Client: A tryptophan sits in a loop of my target, a bacterial Type VI secretion protein, near a strand rich in greasy side chains. I have an 84-residue minibinder for that site.

The target is: MMKTERPLWGRGIMVSPQHFQQQAAYAAWTAEVIARMGLNHPWGVVEATFEPEMLKLGRLQAHRLQVRFQDGTMIDTDNADALPSALSLDGASGEAVIVLALPLMQANGGNCLKPEEVAERPARFRQRWRDVRNQFGDDTRQIAVIQPELILRFATRTTAIT

The starting binder is: MKSFSEYSEEELREEQREFLREILGFSEEEAEELVEKIMNYNGNEPIEPSSGVDFYPALMIYARKEDGEYKIEIRFLLIVVFPN

Predicted starting complex, target first:
Amino acid sequence: MMKTERPLWGRGIMVSPQHFQQQAAYAAWTAEVIARMGLNHPWGVVEATFEPEMLKLGRLQAHRLQVRFQDGTMIDTDNADALPSALSLDGASGEAVIVLALPLMQANGGNCLKPEEVAERPARFRQRWRDVRNQFGDDTRQIAVIQPELILRFATRTTAIT
Amino acid sequence: MKSFSEYSEEELREEQREFLREILGFSEEEAEELVEKIMNYNGNEPIEPSSGVDFYPALMIYARKEDGEYKIEIRFLLIVVFPN
């Protein structure tokens, strides 16, 4: 993993989104290095449970997911992360193979959906709004945040992207 | 089930290759190329829109209908066990 250098937060700089993105990437690099000091492959599934009542209705619905993906993305659906949409099992014949998946970032854009957007193509993130309280005051500001968009999908390959 | 520390990098790559070949149907050469992309992807670099895998799988779920009811079997892909 290539090091992301820490921004110089000096007097008189003109702040840009790139400054914050670079700072966040530096923090992510640091976390990855620390994780690798203790584990060869610091990712995997901590917990994955599903709703048995929904299965009776032919729907695969996750109950709780706690996962760290290979790129360092941390998911805990009991801690602010969103559960994937339920997957309908209707029409599946025989044994079906399904994956819990995280979409990859695409170079052609469309990587973050609006809060209520319905899209035909999976996207990496969905925008949410969060109220953030000032630690040193009584005011609150609504901040746009991104959430990873988990998917339950049938295991098939993508042969082309248009 | 092996503990996370017992897997070599090659063992993990082989599990990825098996998933890509056996479940997704890629050729051996295609799977090897994709394993390198998957194992080295750091989340900061977009993937070119092309044929291939456009997601990270975390687990496989086998679902089958028996006597009018769906049953599932969950298998962890890239098996890692964290303490509770």
């Amino acid at each position: 993993m290539m090091k992301t250098e820490r921004p110089l937060w000096g007097r008189g700089i003109m702040v840009s989104p790139q400054h914050f993105q670079q700072q966040a990437a530096y923090a992510a690099w640091t976390a990855e290095v620390i994780a690798r000091m203790g584990l060869n492959h610091p990712w995997g599934v901590v917990e994955a449970t599903f709703e048995p009542e929904m299965l009776k209705l032919g729907r695969l619905q996750a109950h709780r997911l706690q996962v760290r993906f290979q790129d360092g993305t941390m998911i805990d659906t009991d801690n602010a992360d969103a559960l994937p949409s339920a997957l309908s099992l209707d029409g599946a014949s025989g044994e079906a193979v399904i994956v819990l998946a995280l979409p990859l970032m695409q170079a052609n854009g469309g990587n973050c959906l609006k809060p209520e957007e319905v899209a035909e193509r999976p996207a990496r993130f969905r925008q949410r709004w969060r109220d953030v309280r000032n630690q040193f005051g009584d005011d609150t500001r609504q901040i746009a945040v991104i959430q990873p968009e988990l998917i339950l999908r049938f295991a098939t390959r993508t042969t082309a992207i248009t | 089930m092996k503990s996370f520390s017992e897997y070599s990098e090659e063992e993990l790559r082989e599990e990825q290759r098996e998933f890509l070949r056996e479940i997704l149907g890629f050729s051996e050469e295609e799977a090897e190329e994709l394993v390198e992309k998957i194992m080295n992807y750091n989340g900061n670099e977009p993937i070119e829109p092309s044929s291939g895998v456009d997601f990270y799988p975390a687990l496989m779920i086998y679902a089958r209908k028996e006597d009018g009811e769906y049953k599932i079997e969950i298998r962890f892909l890239l098996i890692v066990v964290f303490p509770n």

How does it sit?

Consultant: Its first strand pairs with the target strand around Leu100, while its first helix reaches target Trp43 and Ala155. All structures and binding changes here are computed predictions, not observations. Each round is compared with the baseline, the best design so far.

Client: What about L24R/I74V, in the first helix and second strand?

Consultant: Predicted affinity is higher, and this becomes the baseline. Leu24 lay against target Ala155, Thr156 and Arg157; arginine instead hydrogen-bonds to the Ala155 backbone, which may suit this loop. The smaller Val74 touches target Ala48 instead of Phe50. The pose also moves, so neither replacement can claim the gain.

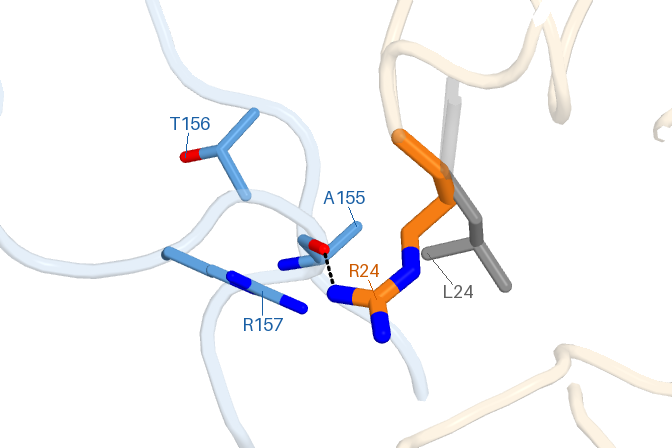
L24R beside target Ala155, Thr156 and Arg157, with the old side chain gray, the new orange and the target blue. Dashes in these pictures mark polar contacts in a single prediction; a bond that most other predictions lack is treated as absent in the text.

Client: And M1H/F55R, at the N-terminus and in the first strand?

Consultant: Computed binding is essentially unchanged, so the baseline stays. Histidine gives up Met1's contact with target Val45, and Arg55 only grazes target Leu104, where phenylalanine packed. Neither contact seems essential in this design.

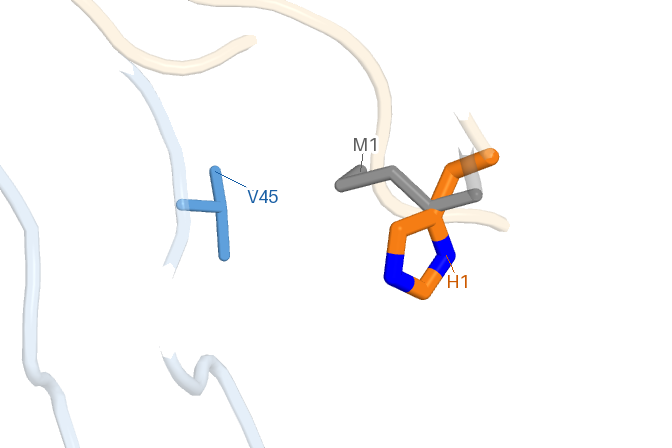
M1H with target Val45.

Client: How does I23F/A63V/Y70M/V80S fare?

Consultant: It is inferior by the score. Phe23 trades target Ala155 for Arg157, Val63 adds target Ile98, Met70 trades target Gly94 for Leu55, and Ser80 makes no lasting contact. The pose shifts and binder Arg24 loses its hydrogen bond, which may outweigh the new packing.

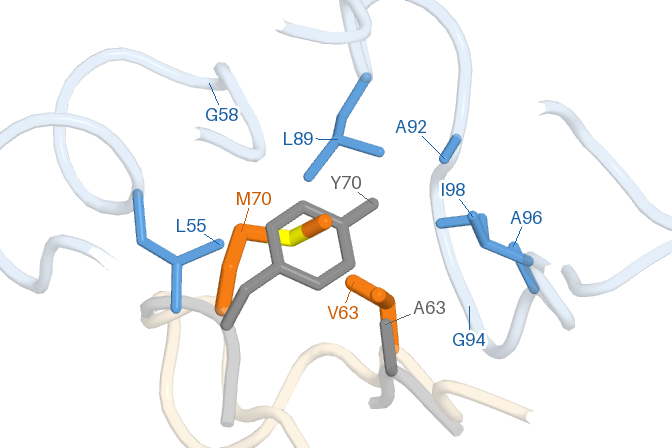
A63V and Y70M among target Leu55, Leu89, Gly94 and Ile98.

Client: What of I23N/Y62V, in the first helix and first strand?

Consultant: The pair is expected to reduce affinity. Both original side chains rested on target Val97, and Ile23 also on Ala155. A polar asparagine and a shorter valine may cover that greasy patch poorly, but the variant has no reliable pose to confirm it.

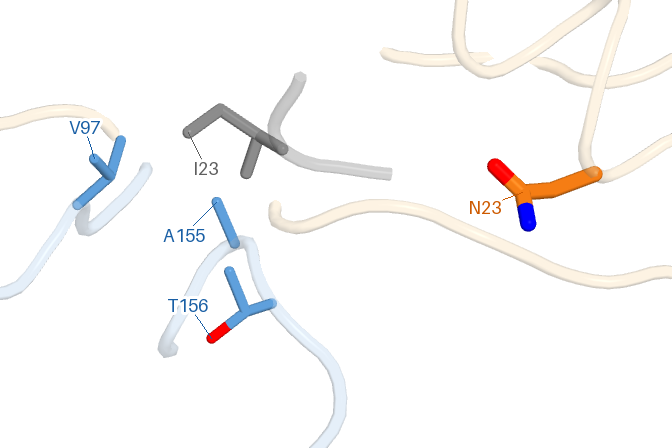
I23N laid onto the earlier pose, near target Val97, Ala155 and Thr156.

Client: Suppose we take L12V/A63L.

Consultant: It comes out level in the prediction and is not kept. Shortening helix residue 12 loses target His41 and Trp43. Leu63 retains its backbone bond to target Ala96 and adds packing there and on Leu89 and Ile98. Loss and gain may cancel.

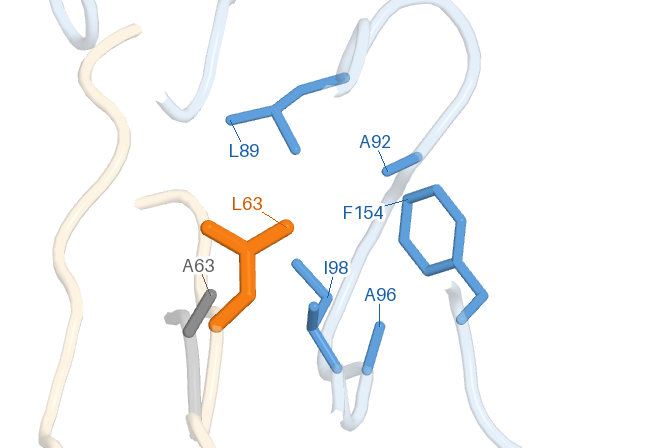
A63L among target Leu89, Ala96 and Ile98.

Client: And D54K/Y70F, one in each strand?

Consultant: Computed binding goes down. Asp54 only brushed target Leu104 and Gln106, and lysine finds no stable partner. Without its hydroxyl, ring 70 keeps target Leu89 but swaps Gly94 for Ala92. Binder Tyr41 and Ile47 also leave target Leu104, a possible part of the cost.

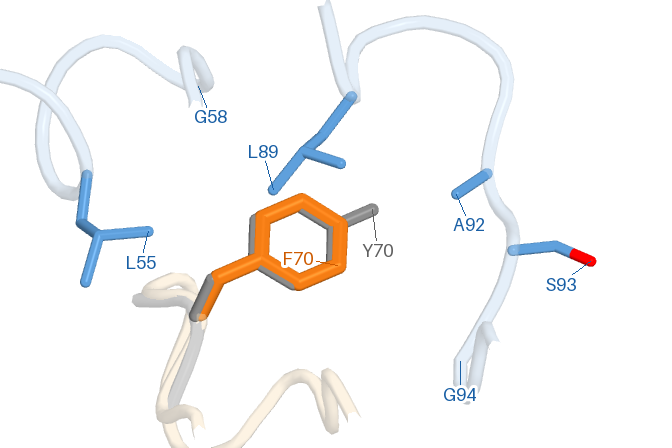
Y70F near target Leu89, Ala92 and Gly94.

Client: What happens with Y41I/L77Q, in a loop and the second strand?

Consultant: Predicted affinity is much higher, giving a new baseline. Ile41 packs on target Leu104 as tyrosine did. Leu77 had no settled contact, whereas glutamine lies against target Trp43 and Gly44 and hydrogen-bonds to the backbone of Gly44 and Arg68. An amide can satisfy backbone groups that leucine cannot, making it the likelier contributor, though it is not tested alone.

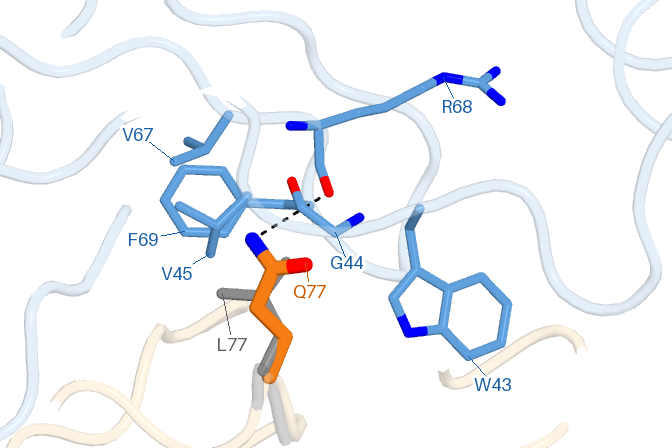
L77Q beside target Trp43, Gly44 and Arg68.

Client: How about P49E/P57V/Y62K/Y70W?

Consultant: This set comes out ahead in the prediction and is carried forward. Glu49 hydrogen-bonds to target Asn108, which proline merely touched. Val57, a natural strand former, keeps target Phe69, Asp71 and Leu102 but drops Leu104. Lys62 largely lets go of target Val97. Trp70 spreads from target Leu89 onto Leu55, Ala92 and Gly94. The broader ring and new hydrogen bond plausibly help, but the credit cannot be divided.

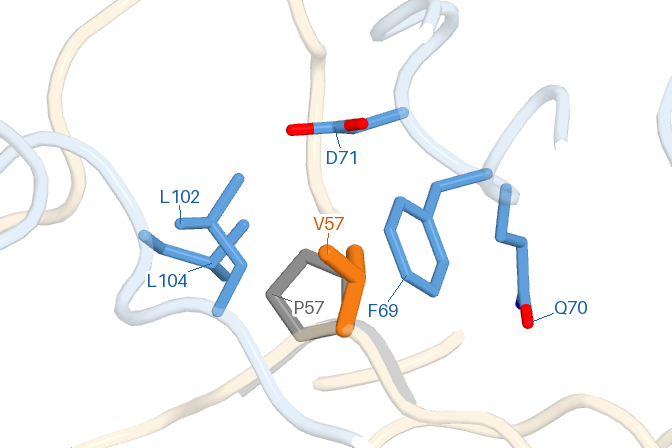
P57V among target Phe69, Asp71, Leu102 and Leu104.

Client: And E22W/F55S, in the first helix and first strand?

Consultant: Computed binding falls sharply. Residue 22 only skims the target, at Arg157 before and Ile161 after. Ser55 keeps both the backbone bond and the contact with target Leu104. Binder Asp54 loses its hydrogen bond to target Gln106, but the contacts do not explain so large a drop.

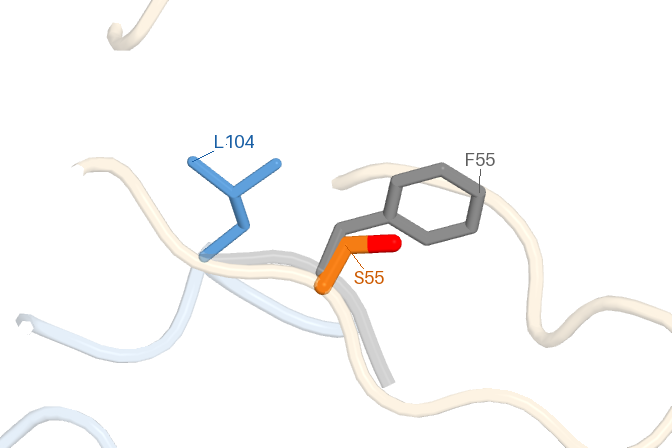
F55S against target Leu104.

Client: What does V53E/V80F do across the two strands?

Consultant: It is far inferior by the score. Glu53 gains a hydrogen bond to target Thr158 where valine had no regular partner, and Phe80 loses valine's faint touch on target Val99. The pose moves, binder Asp54 loses target Gln106 and Arg121, and binder Arg24 approaches the like-charged target Arg153. Those changes probably outweigh the new bond.

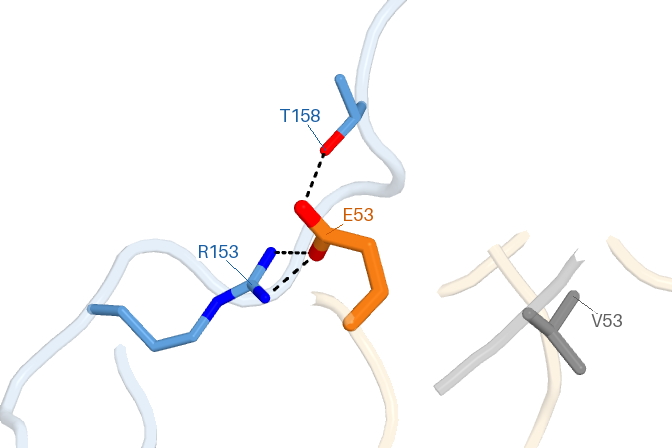
V53E near target Arg153 and Thr158, with the old binder laid onto the new pose.

Client: Where does L12I/R24D/P46R/L59R land?

Consultant: Far behind in the prediction, with a shifted pose. Ile12 keeps target His41 but loses Trp43. Asp24 exchanges the bond to target Ala155 for contact with Thr158. Arg46 nearly abandons target Met105 to Ala107, where proline nestled. Arg59 keeps its backbone bond to target Leu100 but stops packing on it. A charge in that greasy spot looks costly, though it is just one suspect.

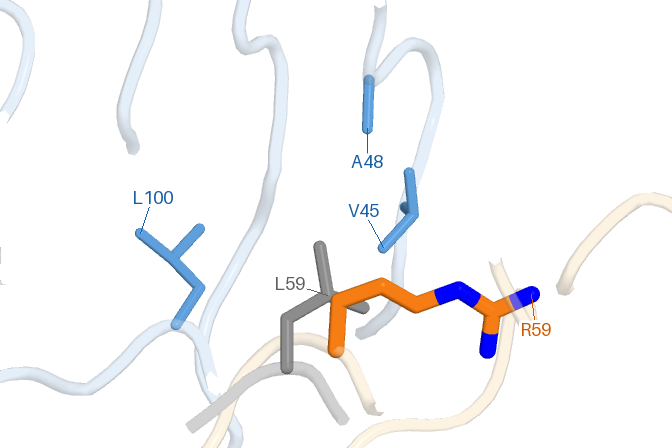
L59R among target Val45, Ala48 and Leu100.

Client: And F76Y/V80F, both in the second strand?

Consultant: Predicted affinity is lower. Tyr76 reaches target Val45, where phenylalanine had no consistent contact, and Phe80 moves from the edge of target Val99 to Gln70. Yet binder Ile41 loses target Leu104, and binder Asp54 loses target Gln106. The added bulk may unsettle existing contacts.

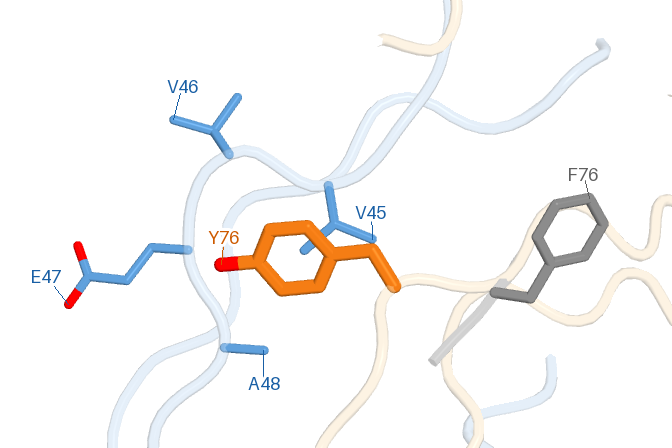
F76Y near target Val45 and Ala48.

Client: What about G43R/F55Y/Y56V/Q77F?

Consultant: It is expected to reduce affinity greatly. Arg43 bonds to the backbone of target Asp71, which glycine hardly reached. Tyr55 leaves target Leu104 for Ala101 to Pro103, formerly under Tyr56, while Val56 turns to target Phe69, Leu102 and Leu104, suggesting a slipped strand. Phe77 loses all of glutamine's contacts, including the bonds to target Gly44 and Arg68. That fits an important role for the amide without isolating it.

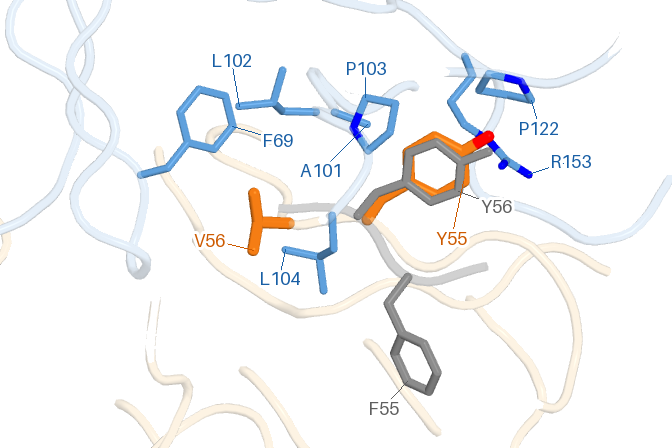
Y56V and F55Y among target Phe69, Ala101 to Leu104, Pro122 and Arg153.

Client: And N44E/V53E, in a loop and the first strand?

Consultant: Computed binding goes down steeply. Glu44 loses asparagine's contact with target Thr4, and residue 53 stays unengaged. Binder Tyr7 also loses its backbone bond to target Asn40. Both variants with Glu53 fare badly, so that charge is suspect, although these contacts offer little explanation.

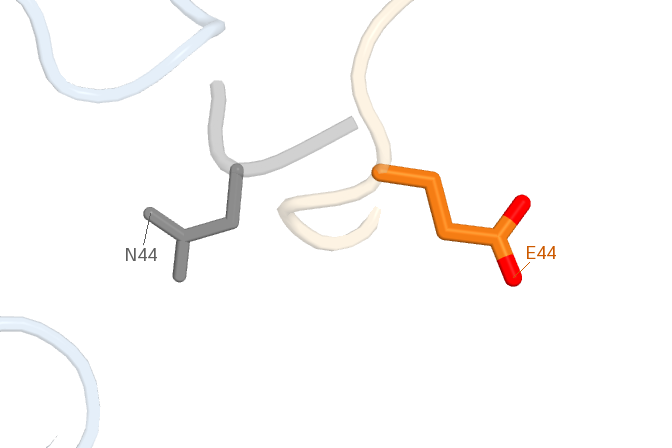
N44E with the old binder laid onto the new pose, and no target residue close enough to draw.

Client: How does I23M/V57I/A63E/K65Q compare?

Consultant: It is greatly inferior by the score, and no trustworthy pose emerges. In the baseline, Ile23 covers target Val97 and Ala155, while Val57, Ala63 and Lys65 pair with the backbone of target Leu102, Ala96 and Gly94. Glu63 might put charge into the greasy area that leucine reached earlier, but that is conjecture.

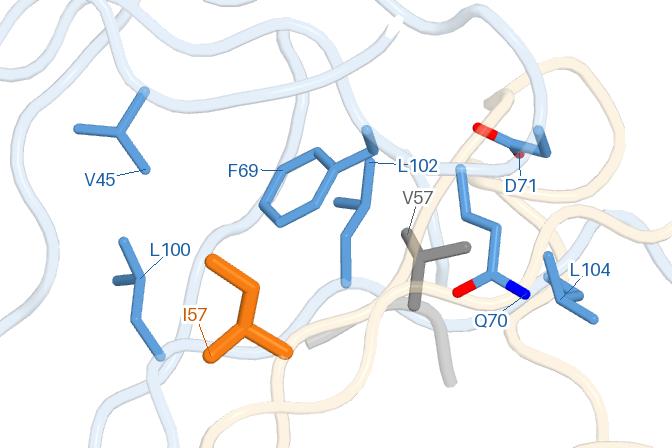
V57I laid onto the earlier pose, near target Phe69, Asp71 and Leu102.

Client: Which design is best overall?

Consultant: The baseline from round eight, carrying L24R/Y41I/P49E/P57V/Y62K/Y70W/I74V/L77Q. Its predicted affinity is far higher than the start's, and its interface is confidently modelled.

Its sequence is: MKSFSEYSEEELREEQREFLREIRGFSEEEAEELVEKIMNINGNEPIEESSGVDFYVALMIKARKEDGEWKIEVRFQLIVVFPN

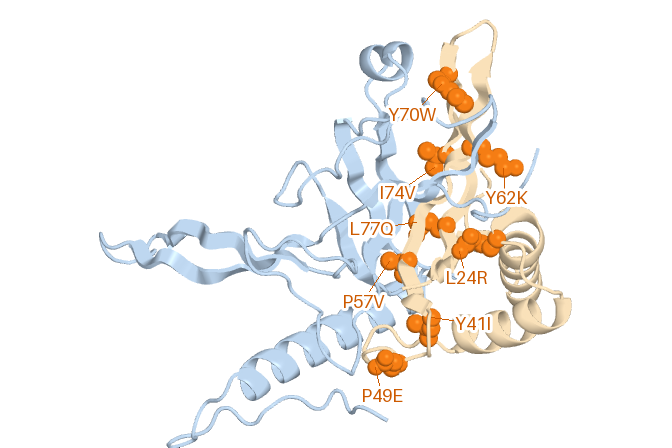
The final complex, with the target pale blue, the binder pale orange and side chains that differ from the start as orange spheres.

Client: So what does this target want from a binder?

Consultant: The predictions favor a strand whose backbone pairs with the target from Gly94 to Leu104, through binder positions 55, 57, 59, 61, 63 and 65. Hydrophobic side chains line it: Val57 on target Phe69, Leu59 on target Val45 and Leu100, and Ile61 on target Phe50 and Ile98. Nearby they favor a broad ring at binder 70 over target Leu55 and Leu89, Ile23 on target Val97, and Ile41 and Ile47 on target Leu104.

The favored polar groups have specific partners: binder Gln77 with the backbone of target Gly44 and Arg68, Arg24 with that of target Ala155, Glu49 with target Asn108, and Asp54 with target Gln106 and Arg121.

The predictions lean against charge at binder 53, 59 or 63, phenylalanine at 77 or 80, and replacing Ile23, though each of these comes bundled with other replacements. New contacts often fail to pay when established ones are lost along the way.